Binding this target poses a mixed chemical problem. One part of the site is helical and crowded with acids (E17, E26, E27, E31, D34), with the greasy I20 and I23 among them. The other part is made of strands and loops, where F51, P67, L110 and I133 lie beside polar or charged neighbours such as K104, Q111, D130 and Q131. A binder has to bury oil against oil without stranding charge, and the two halves ask for different side chains.

The target is a PemK/MazF family toxin from Bacilli, the toxin half of a type II toxin-antitoxin system. Every structure and every binding effect described here comes from calculation, not from an experiment.

Target sequence: MSNIESNSLEKQNKTTELNIWSISKEELAHEWIDLDNSERNRNLRQGDVVFCELGENLGYEINKPRPVLVVSDTRYSKQGQFVGIPLTKNNTRRSMATHYTLYKSKYSFLQYDSCVKTEQLKSLSAIRVDQKIGSIDQRDLNSVKIRLNSLFGM

The binder is a 93-residue minibinder. Its helix 2 runs across the strands and loops and reaches I20 and I23, while its helix 3 lays arginines along the acidic helical surface.

Starting design: QLERMLRLLPRLRRRYERRLAESSGSSAEEEEISELLWEIMELKHEIKHKMSRIYLEREAEIARASGGGGGDSAEARARRRLRILRAIRRVRR

Predicted starting complex, target first:
């Protein structure tokens, strides 16, 4: 298959996934409008791991439903908006100063050893949250904060 | 059909969540229940994805059959859109 044909197929697949996501995105947007303020607030806490619909995004941004680690302070995570870091299956080829590994052997709610890629942090509406699946302990949370400092040059 | 399956998943989820809360700390049992809950969650999202794909495929077929006009109204399209949105919401809750 030529590069031109491969790129055309990739564009078709991307368009299809964007269109599929648009259905769920619209439903989430409608539900947000239907909720009153107390219903929009979720009881999210720093260190929670929640399963979220990230949708279909761009470039190297992370897509699809998956676990997300809540990294915003609890005081700022309870008002319907939070900052989270999506988890990906651990890539053992490379060690990065901005990455941290959470192990399935420690956290049984994880399906795999998981990488916290702090450069992938994003602000998210609580309406994207399916359910809380667990929490990480303070030691691991502190280690993630160290990686966030590296990300920000602090 | 897929909608019916998805309405049953919350019952299964609640049953396994109760078993996990009642676990006396056996890590083998907790790990097994956690894997089942993960599988249920993944299945829910896979079914939502398939429902949306089927809806979009049907909409494309309707558009082709209508030749862009005579057999399908904006009102009919809007009703079908609302129906899939309501179905997706029921799946989430």
């Amino acid at each position: 298959m030529s590069n031109i044909e491969s790129n055309s197929l990739e564009k078709q697949n991307k368009t299809t996934e964007l269109n599929i996501w648009s259905i769920s995105k619209e439903e989430l947007a409608h539900e947000w409008i239907d909720l009153d303020n107390s219903e929009r607030n979720r009881n999210l806490r720093q260190g929670d791991v929640v399963f979220c619909e990230l949708g279909e995004n761009l470039g190297y941004e992370i897509n699809k439903p998956r676990p997300v680690l809540v990294v915003s302070d609890t005081r700022y995570s309870k008002q319907g908006q939070f900052v989270g870091i999506p988890l990906t299956k651990n890539n053992t080829r490379r060690s990065m100063a901005t990455h941290y590994t959470l192990y399935k052997s420690k956290y049984s709610f994880l399906q795999y050893d998981s990488c916290v890629k702090t450069e992938q942090l994003k602000s998210l509406s609580a309406i994207r949250v399916d359910q809380k699946i667990g929490s990480i302990d303070q030691r691991d949370l502190n280690s993630v904060k160290i990686r966030l400092n590296s990300l920000f040059g602090m | 059909q897929l909608e019916r399956m998805l309405r049953l998943l919350p019952r299964l989820r609640r049953r396994y969540e109760r078993r996990l809360a009642e676990s006396s700390g056996s890590s083998a049992e907790e790990e097994e229940i956690s894997e089942l809950l993960w599988e249920i969650m993944e299945l829910k999202h896979e079914i939502k994805h398939k429902m949306s794909r089927i809806y979009l495929e049907r909409e494309a077929e309707i558009a082709r059959a209508s030749g862009g006009g005579g057999g399908d109204s904006a009102e009919a399209r809007a009703r079908r859109r609302l129906r899939i949105l309501r179905a997706i919401r029921r799946v989430r809750r």

The starting design is the first template. The first step pairs R53I on helix 2 with R89K on helix 3. Is the R53I+R89K variant likely to gain or lose affinity for the target?

Prediction: Likely neither; affinity probably holds, and the template stays as it is. Binder R53 forms a salt bridge with target E17 and packs on I20; I53 keeps only the packing. Binder R89 packs on target E27 and E31 and pairs with E27 and D34; K89 still packs on E27 and pairs with E31. Keeping a positive charge at 89 probably helps offset what is lost.

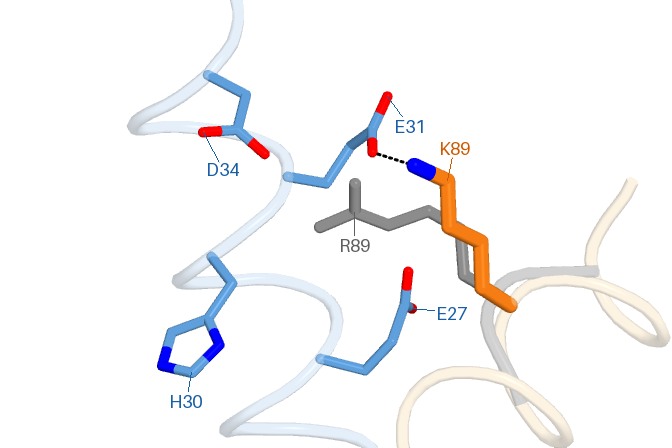
Close-up of R89K with target residues E27, H30, E31 and D34; the old side chain is gray, the new one orange and the target blue. Throughout, dashed lines are the polar contacts of just the one model drawn; the discussion ignores those that don't recur across predictions.

The next step joins two helix 2 mutations, E42Q and L56R. Is E42Q+L56R harmful or helpful to the complex with the target?

Prediction: Harmful, by a large margin, so the template is kept. In the template, L56 packs on target N19, I20 and I23, while E42 makes only slight contact with Q111. The variant's own placement is too uncertain to read new contacts from. A likely reason is that L56R puts a charge where the template buries a greasy side chain, though the pair is not separated.

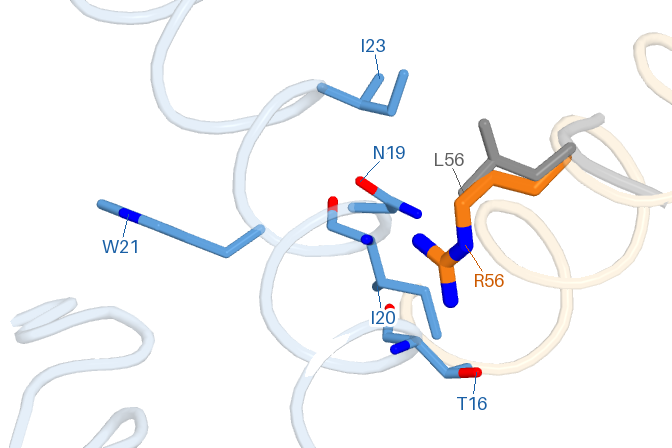
Close-up of L56R, laid onto the earlier design's pose, with target residues T16, N19, I20, W21 and I23.

M41Q is a single mutation in the middle of helix 2, facing the strands. What does it do to binding?

Prediction: Favourable; binding plainly improves, and M41Q is carried into the template. M41 packs on target F51, Q131 and I133. Q41 still packs on F51 but now hydrogen-bonds to Q131. Nearby, binder L37 picks up packing on Q131 and I133, and W38 on L110. The polar side chain probably suits Q131 better, while its neighbour covers the greasy I133.

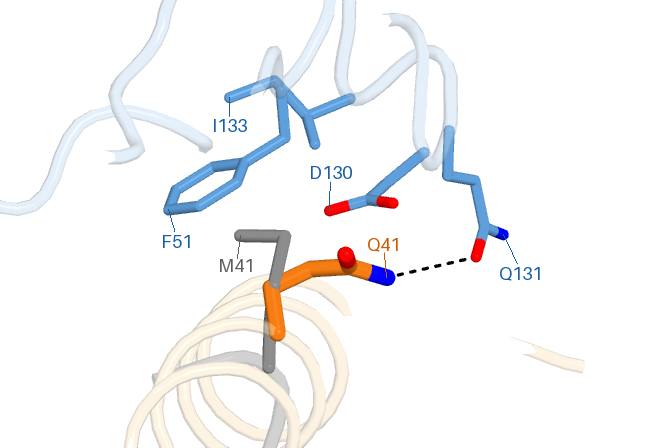
Close-up of M41Q with target residues F51, D130, Q131 and I133.

This step combines S34L on helix 2 with R93N in the C-terminal loop. Can the S34L+R93N variant out-bind the template?

Prediction: No, it falls short, and the template stands. S34 packs on target F109, whereas L34 packs on S108 instead. R93 loses its salt bridge with target E31, and N93 finds no lasting contact. Binder L37 also drops its packing on Q131 and I133, which may outweigh new hydrogen bonds from R13, W38 and Q41. The cost cannot be assigned to either mutation.

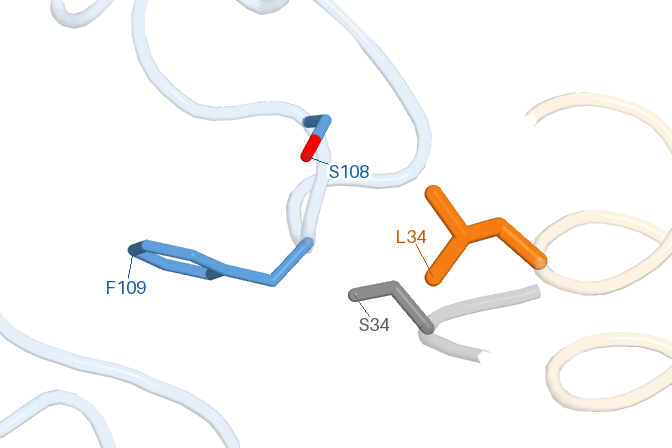
Close-up of S34L with target residues S108 and F109.

R92I and R93Q alter neighbouring arginines at the end of the binder. Is the R92I+R93Q variant likely to gain or lose affinity for the target?

Prediction: Likely to lose affinity, and heavily; the template is unchanged. R92 forms salt bridges with target E27 and E31 and packs on L28, while R93 also pairs with E31. The variant's placement is unreliable, so its contacts cannot be described. Removing two positive charges beside acids is a plausible cause, but the pair does not show which matters more.

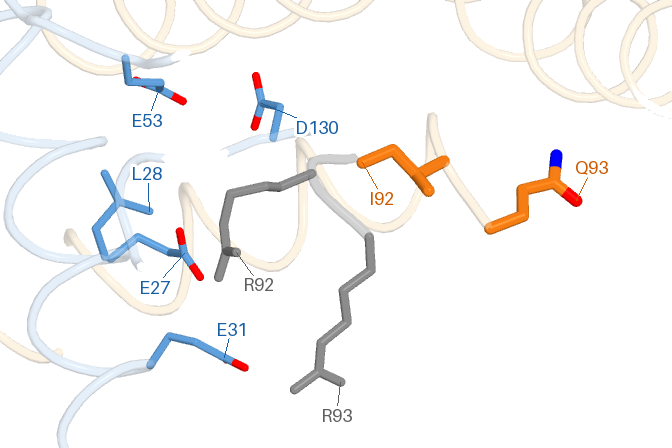
Close-up of R92I and R93Q, laid onto the earlier design's pose, with target residues E27, L28, E31, E53 and D130.

Now L56W on helix 2 is joined with R92K on helix 3. Is L56W+R92K harmful or helpful to the complex with the target?

Prediction: Harmful, again by a large margin, and neither mutation is kept. L56 packs on target N19, I20 and I23; W56 retains only N19. K92 keeps the charge of R92 but holds none of its contacts with E27, L28 and E31. Binder K48 also loses its salt bridge with E53. The larger ring at 56 probably fits this greasy spot poorly, though R92K may share the blame.

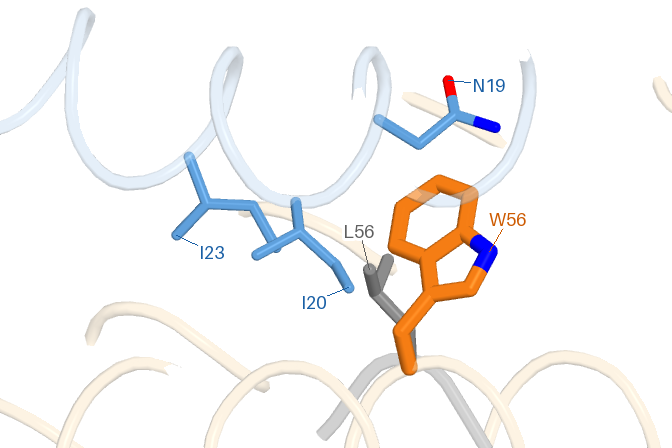
Close-up of L56W with target residues N19, I20 and I23.

The next step makes two mutations on helix 3, L85N and R89D. What does L85N+R89D do to binding?

Prediction: Unfavourable; binding suffers badly, and the template remains. L85 packs on target I23, E26 and E27. R89 packs on E27 and E31 and forms salt bridges with E27, E31 and D34. No dependable contacts can be read for the variant. R89D sets a negative charge facing acids, which probably repels, but L85N removes greasy contact at the same time.

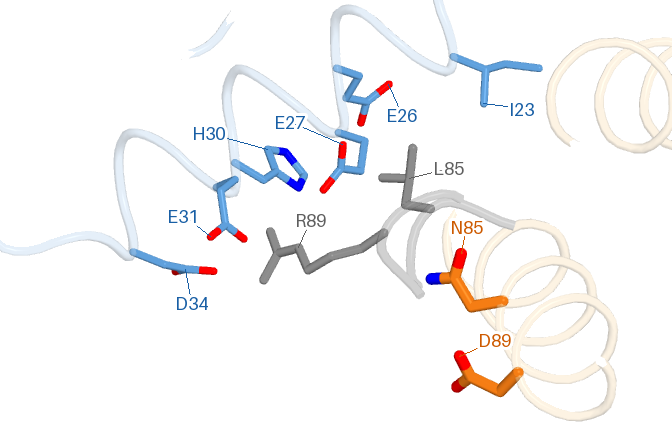
Close-up of L85N and R89D, laid onto the earlier design's pose, with target residues I23, E26, E27, H30, E31 and D34.

L56Q on helix 2 is tried together with R81H on helix 3. Can the L56Q+R81H variant out-bind the template?

Prediction: No, it falls far short, so the template holds. L56 supplies packing on target N19, I20 and I23, and R81 a salt bridge with E26. The variant is not placed well enough to say what replaces them. Glutamine's polarity is probably a poor match for the two isoleucines, yet the loss of R81 could also contribute.

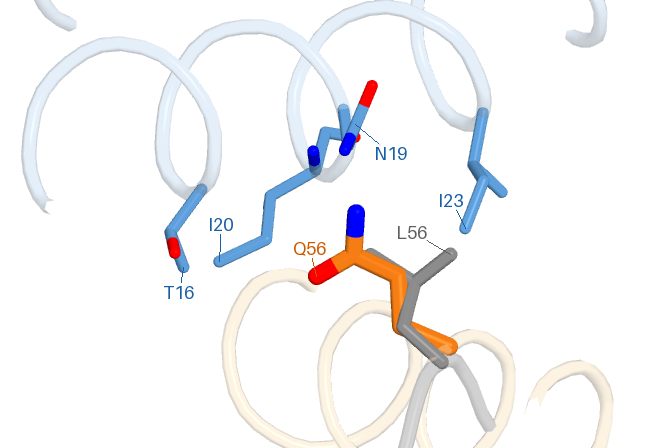
Close-up of L56Q with target residues T16, N19, I20 and I23.

E31Q is a lone mutation near the start of helix 2, beside a target loop. Is the E31Q variant likely to gain or lose affinity for the target?

Prediction: Likely to lose affinity, plainly but not drastically; the template keeps E31. Binder E31 only brushes target K104 and S108, and Q31 packs on S108. Binder E35 now forms a salt bridge with K104, but L37 loses its packing on Q131 and I133. Losing a negative charge near K104 may weaken attraction there, although the new E35 contact makes that explanation incomplete.

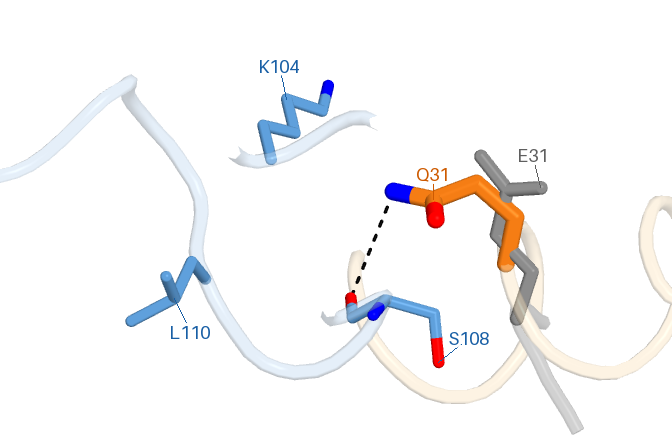
Close-up of E31Q with target residues K104, S108 and L110.

L37F and W38Y change two adjacent aromatic or greasy positions on helix 2. Is L37F+W38Y harmful or helpful to the complex with the target?

Prediction: Helpful; binding plainly improves, and both mutations enter the template. L37 packs on target Q131 and I133, and F37 adds F51. W38 packs on F51, P67, L110, Q111 and I133; Y38 gives up I133 but gains F109 and a hydrogen bond to its backbone. Binder E30 and S34 also gain hydrogen bonds at S108. The pair probably combines broad ring packing with a useful polar group, but their separate shares are unknown.

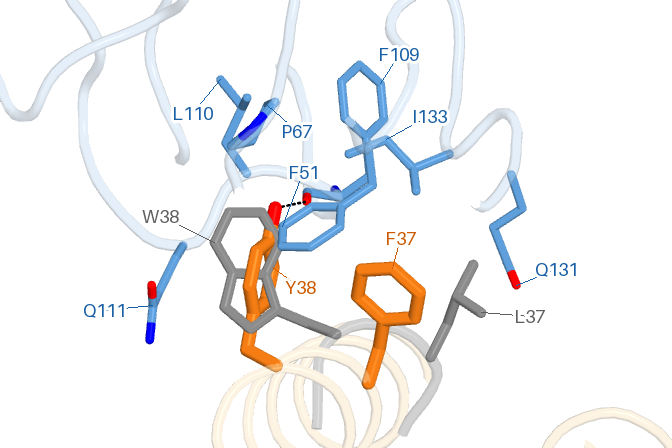
Close-up of L37F and W38Y with target residues F51, P67, F109, L110, Q111, Q131 and I133.

Starting from that template, Y38L and E42D are made together on helix 2. What does Y38L+E42D do to binding?

Prediction: Neutral; binding is about unaltered, and the template stays. Y38 packs on five target residues and hydrogen-bonds to the backbone of F109, while L38 keeps only F51 and Q111. D42 loses E42's hydrogen bond to Q111, and the bonds from binder E30 and S34 to S108 vanish too. These losses do not explain an even result.

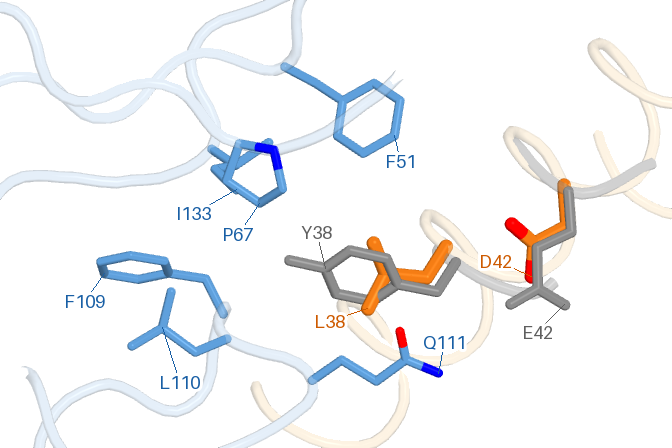
Close-up of Y38L and E42D with target residues F51, P67, F109, L110, Q111 and I133.

I88N swaps a greasy side chain for a polar one on helix 3. Can the I88N variant out-bind the template?

Prediction: No, it ties, and I88 is retained. I88 packs on target E27. N88 instead hydrogen-bonds to S24, and binder R89 gains a hydrogen bond to the backbone of E27. The new polar contacts probably make up for the lost packing.

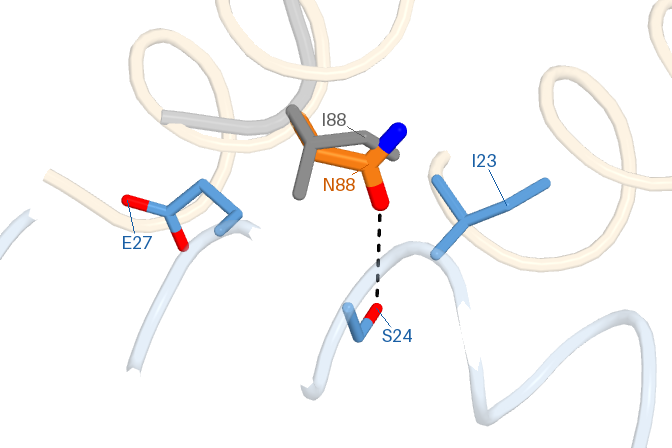
Close-up of I88N with target residues I23, S24 and E27.

F37Y and R53K are both on helix 2 but touch different parts of the target. Is the F37Y+R53K variant likely to gain or lose affinity for the target?

Prediction: Likely neither; affinity probably holds, with no change to the template. Y37 keeps the packing of F37 on target F51, Q131 and I133 and adds a hydrogen bond to D130. K53 packs on I20, as R53 does. Losing binder E30's bond to S108 and Y38's packing on L110 may offset the added bond.

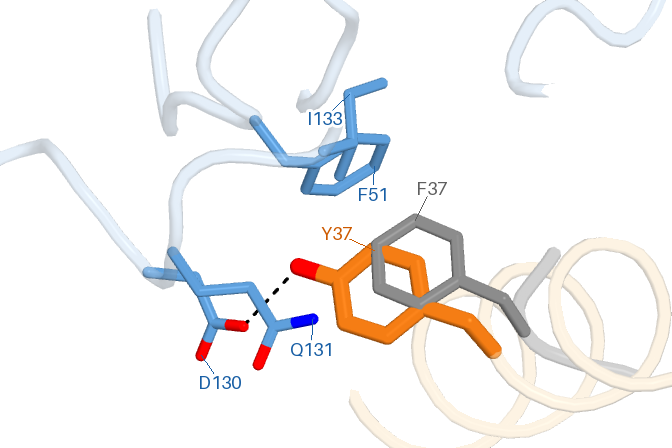
Close-up of F37Y with target residues F51, D130, Q131 and I133.

L56I is tested alone at the greasy end of helix 2. Is L56I harmful or helpful to the complex with the target?

Prediction: Neither; roughly neutral, so L56 remains in the template. Both side chains pack on target N19, I20 and I23. Leucine and isoleucine have the same size and similar greasiness, which probably explains the match.

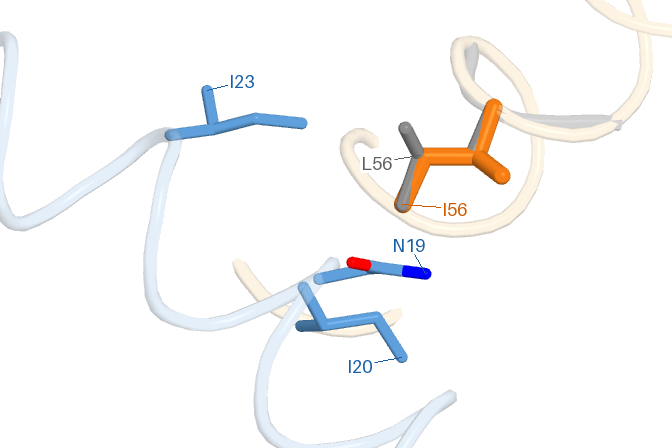
Close-up of L56I with target residues N19, I20 and I23.

R93I removes a charge from the C-terminal loop, this time with R92 intact. What does it do to binding?

Prediction: Neutral; binding is about unaltered, and R93 stays. R93 forms a salt bridge with target E31, while I93 makes no lasting contact. Other arginines still pair with E31, so this one is probably partly redundant.

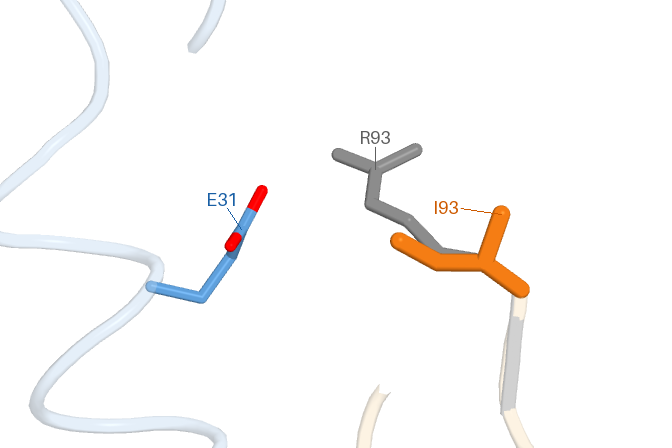
Close-up of R93I with target residue E31.

K44R exchanges one positive side chain for another on helix 2. Can the K44R variant out-bind the template?

Prediction: No, it ties, and K44 is kept. Both K44 and R44 form a salt bridge with target D130. The shared positive charge is probably what counts here.

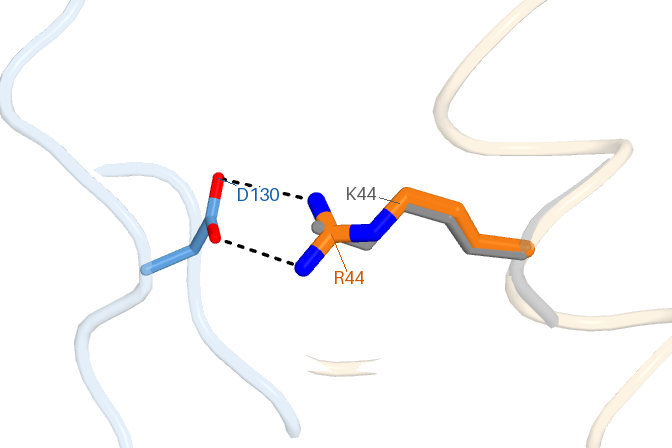
Close-up of K44R with target residue D130.

The next step joins F37D on helix 2 with R89L on helix 3. Is the F37D+R89L variant likely to gain or lose affinity for the target?

Prediction: Likely to lose affinity, by a large margin; the template is unchanged. F37 packs on target F51, Q131 and I133, but D37 only grazes Q131, K132 and I133. L89 still packs on E27 but loses R89's salt bridges with E27, E31 and D34. A charged side chain probably serves the greasy patch poorly, though the pair leaves R89L's share open.

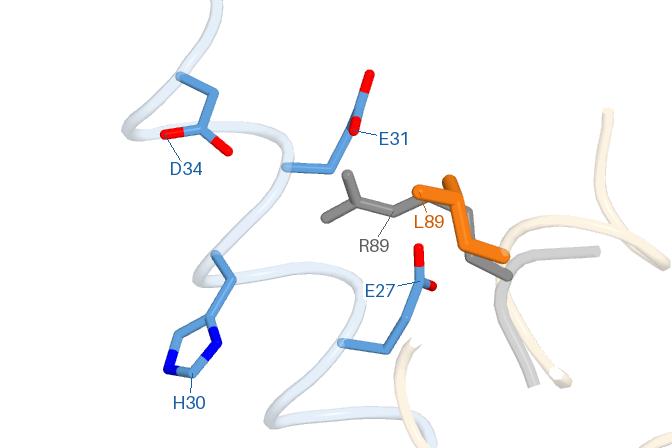
Close-up of R89L with target residues E27, H30, E31 and D34.

R53N on helix 2 is paired with R89Y on helix 3. Is R53N+R89Y harmful or helpful to the complex with the target?

Prediction: Neither; roughly neutral, and the template keeps both arginines. N53 still packs on target I20, as R53 does. Y89 packs on E27 but has none of R89's salt bridges with E27, E31 and D34. Packing by the tyrosine ring may partly compensate, but the contacts do not fully explain the tie.

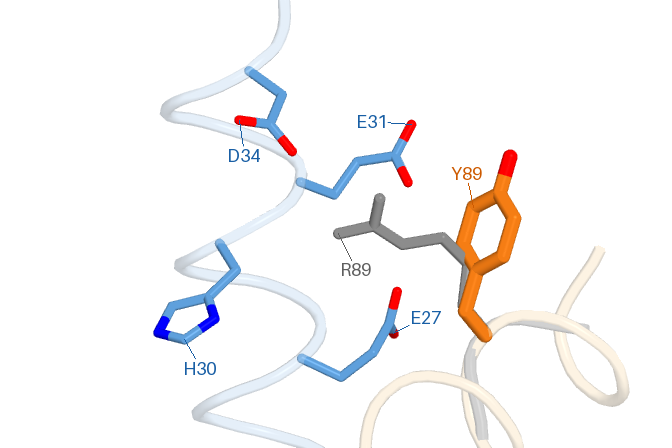
Close-up of R89Y with target residues E27, H30, E31 and D34.

The best design overall is the template carrying M41Q, L37F and W38Y. It is predicted to bind far better than the starting design.

Final design: QLERMLRLLPRLRRRYERRLAESSGSSAEEEEISELFYEIQELKHEIKHKMSRIYLEREAEIARASGGGGGDSAEARARRRLRILRAIRRVRR

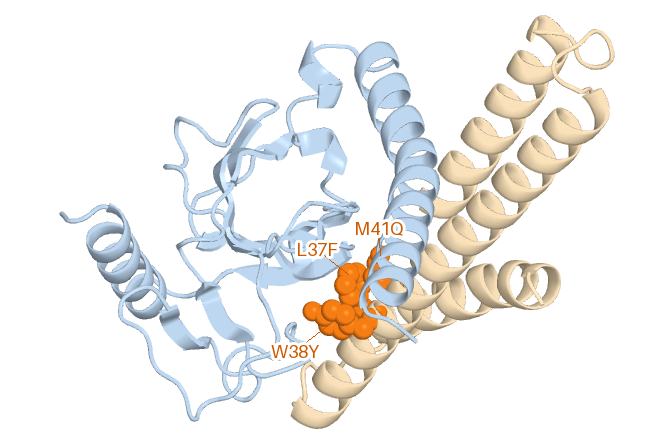
The whole final complex, with the target pale blue, the binder pale orange and the side chains that differ from the start shown as orange spheres.

What does this target want from a binder? The predictions favor a helix 2 that meets the strands with aromatic packing and well-placed polar groups. Position 37 suits a ring, Phe or Tyr, against F51, Q131 and I133; Asp there appears only in a failing pair. Position 38 makes broad contacts as Tyr, yet Leu is tolerated alongside E42D. Gln at 41 is the clearest single gain. A positive charge at 44 pairs with D130, and either Lys or Arg serves. At 31, the predictions favor keeping Glu over Gln.

Where helix 2 reaches N19, I20 and I23, position 56 favors Leu or Ile. Arg, Trp and Gln all appear in much weaker variants, though always with a second mutation. Position 53 is forgiving: Ile, Lys and Asn all keep contact with I20 in variants that hold level.

On helix 3, positive charge suits the acids E26, E27, E31 and D34, but not every arginine looks essential. Position 89 tolerates Lys or Tyr in the pairs tried, while Asp is best avoided. R92 deserves caution, since both pairs that change it fare far worse. R93 can become Ile alone at little predicted cost, and I88 can become Asn. L85 and R81 are best kept until each is tested alone. Overall, the predictions favor avoiding charge against the greasy patches and negative charge against the acidic helical surface.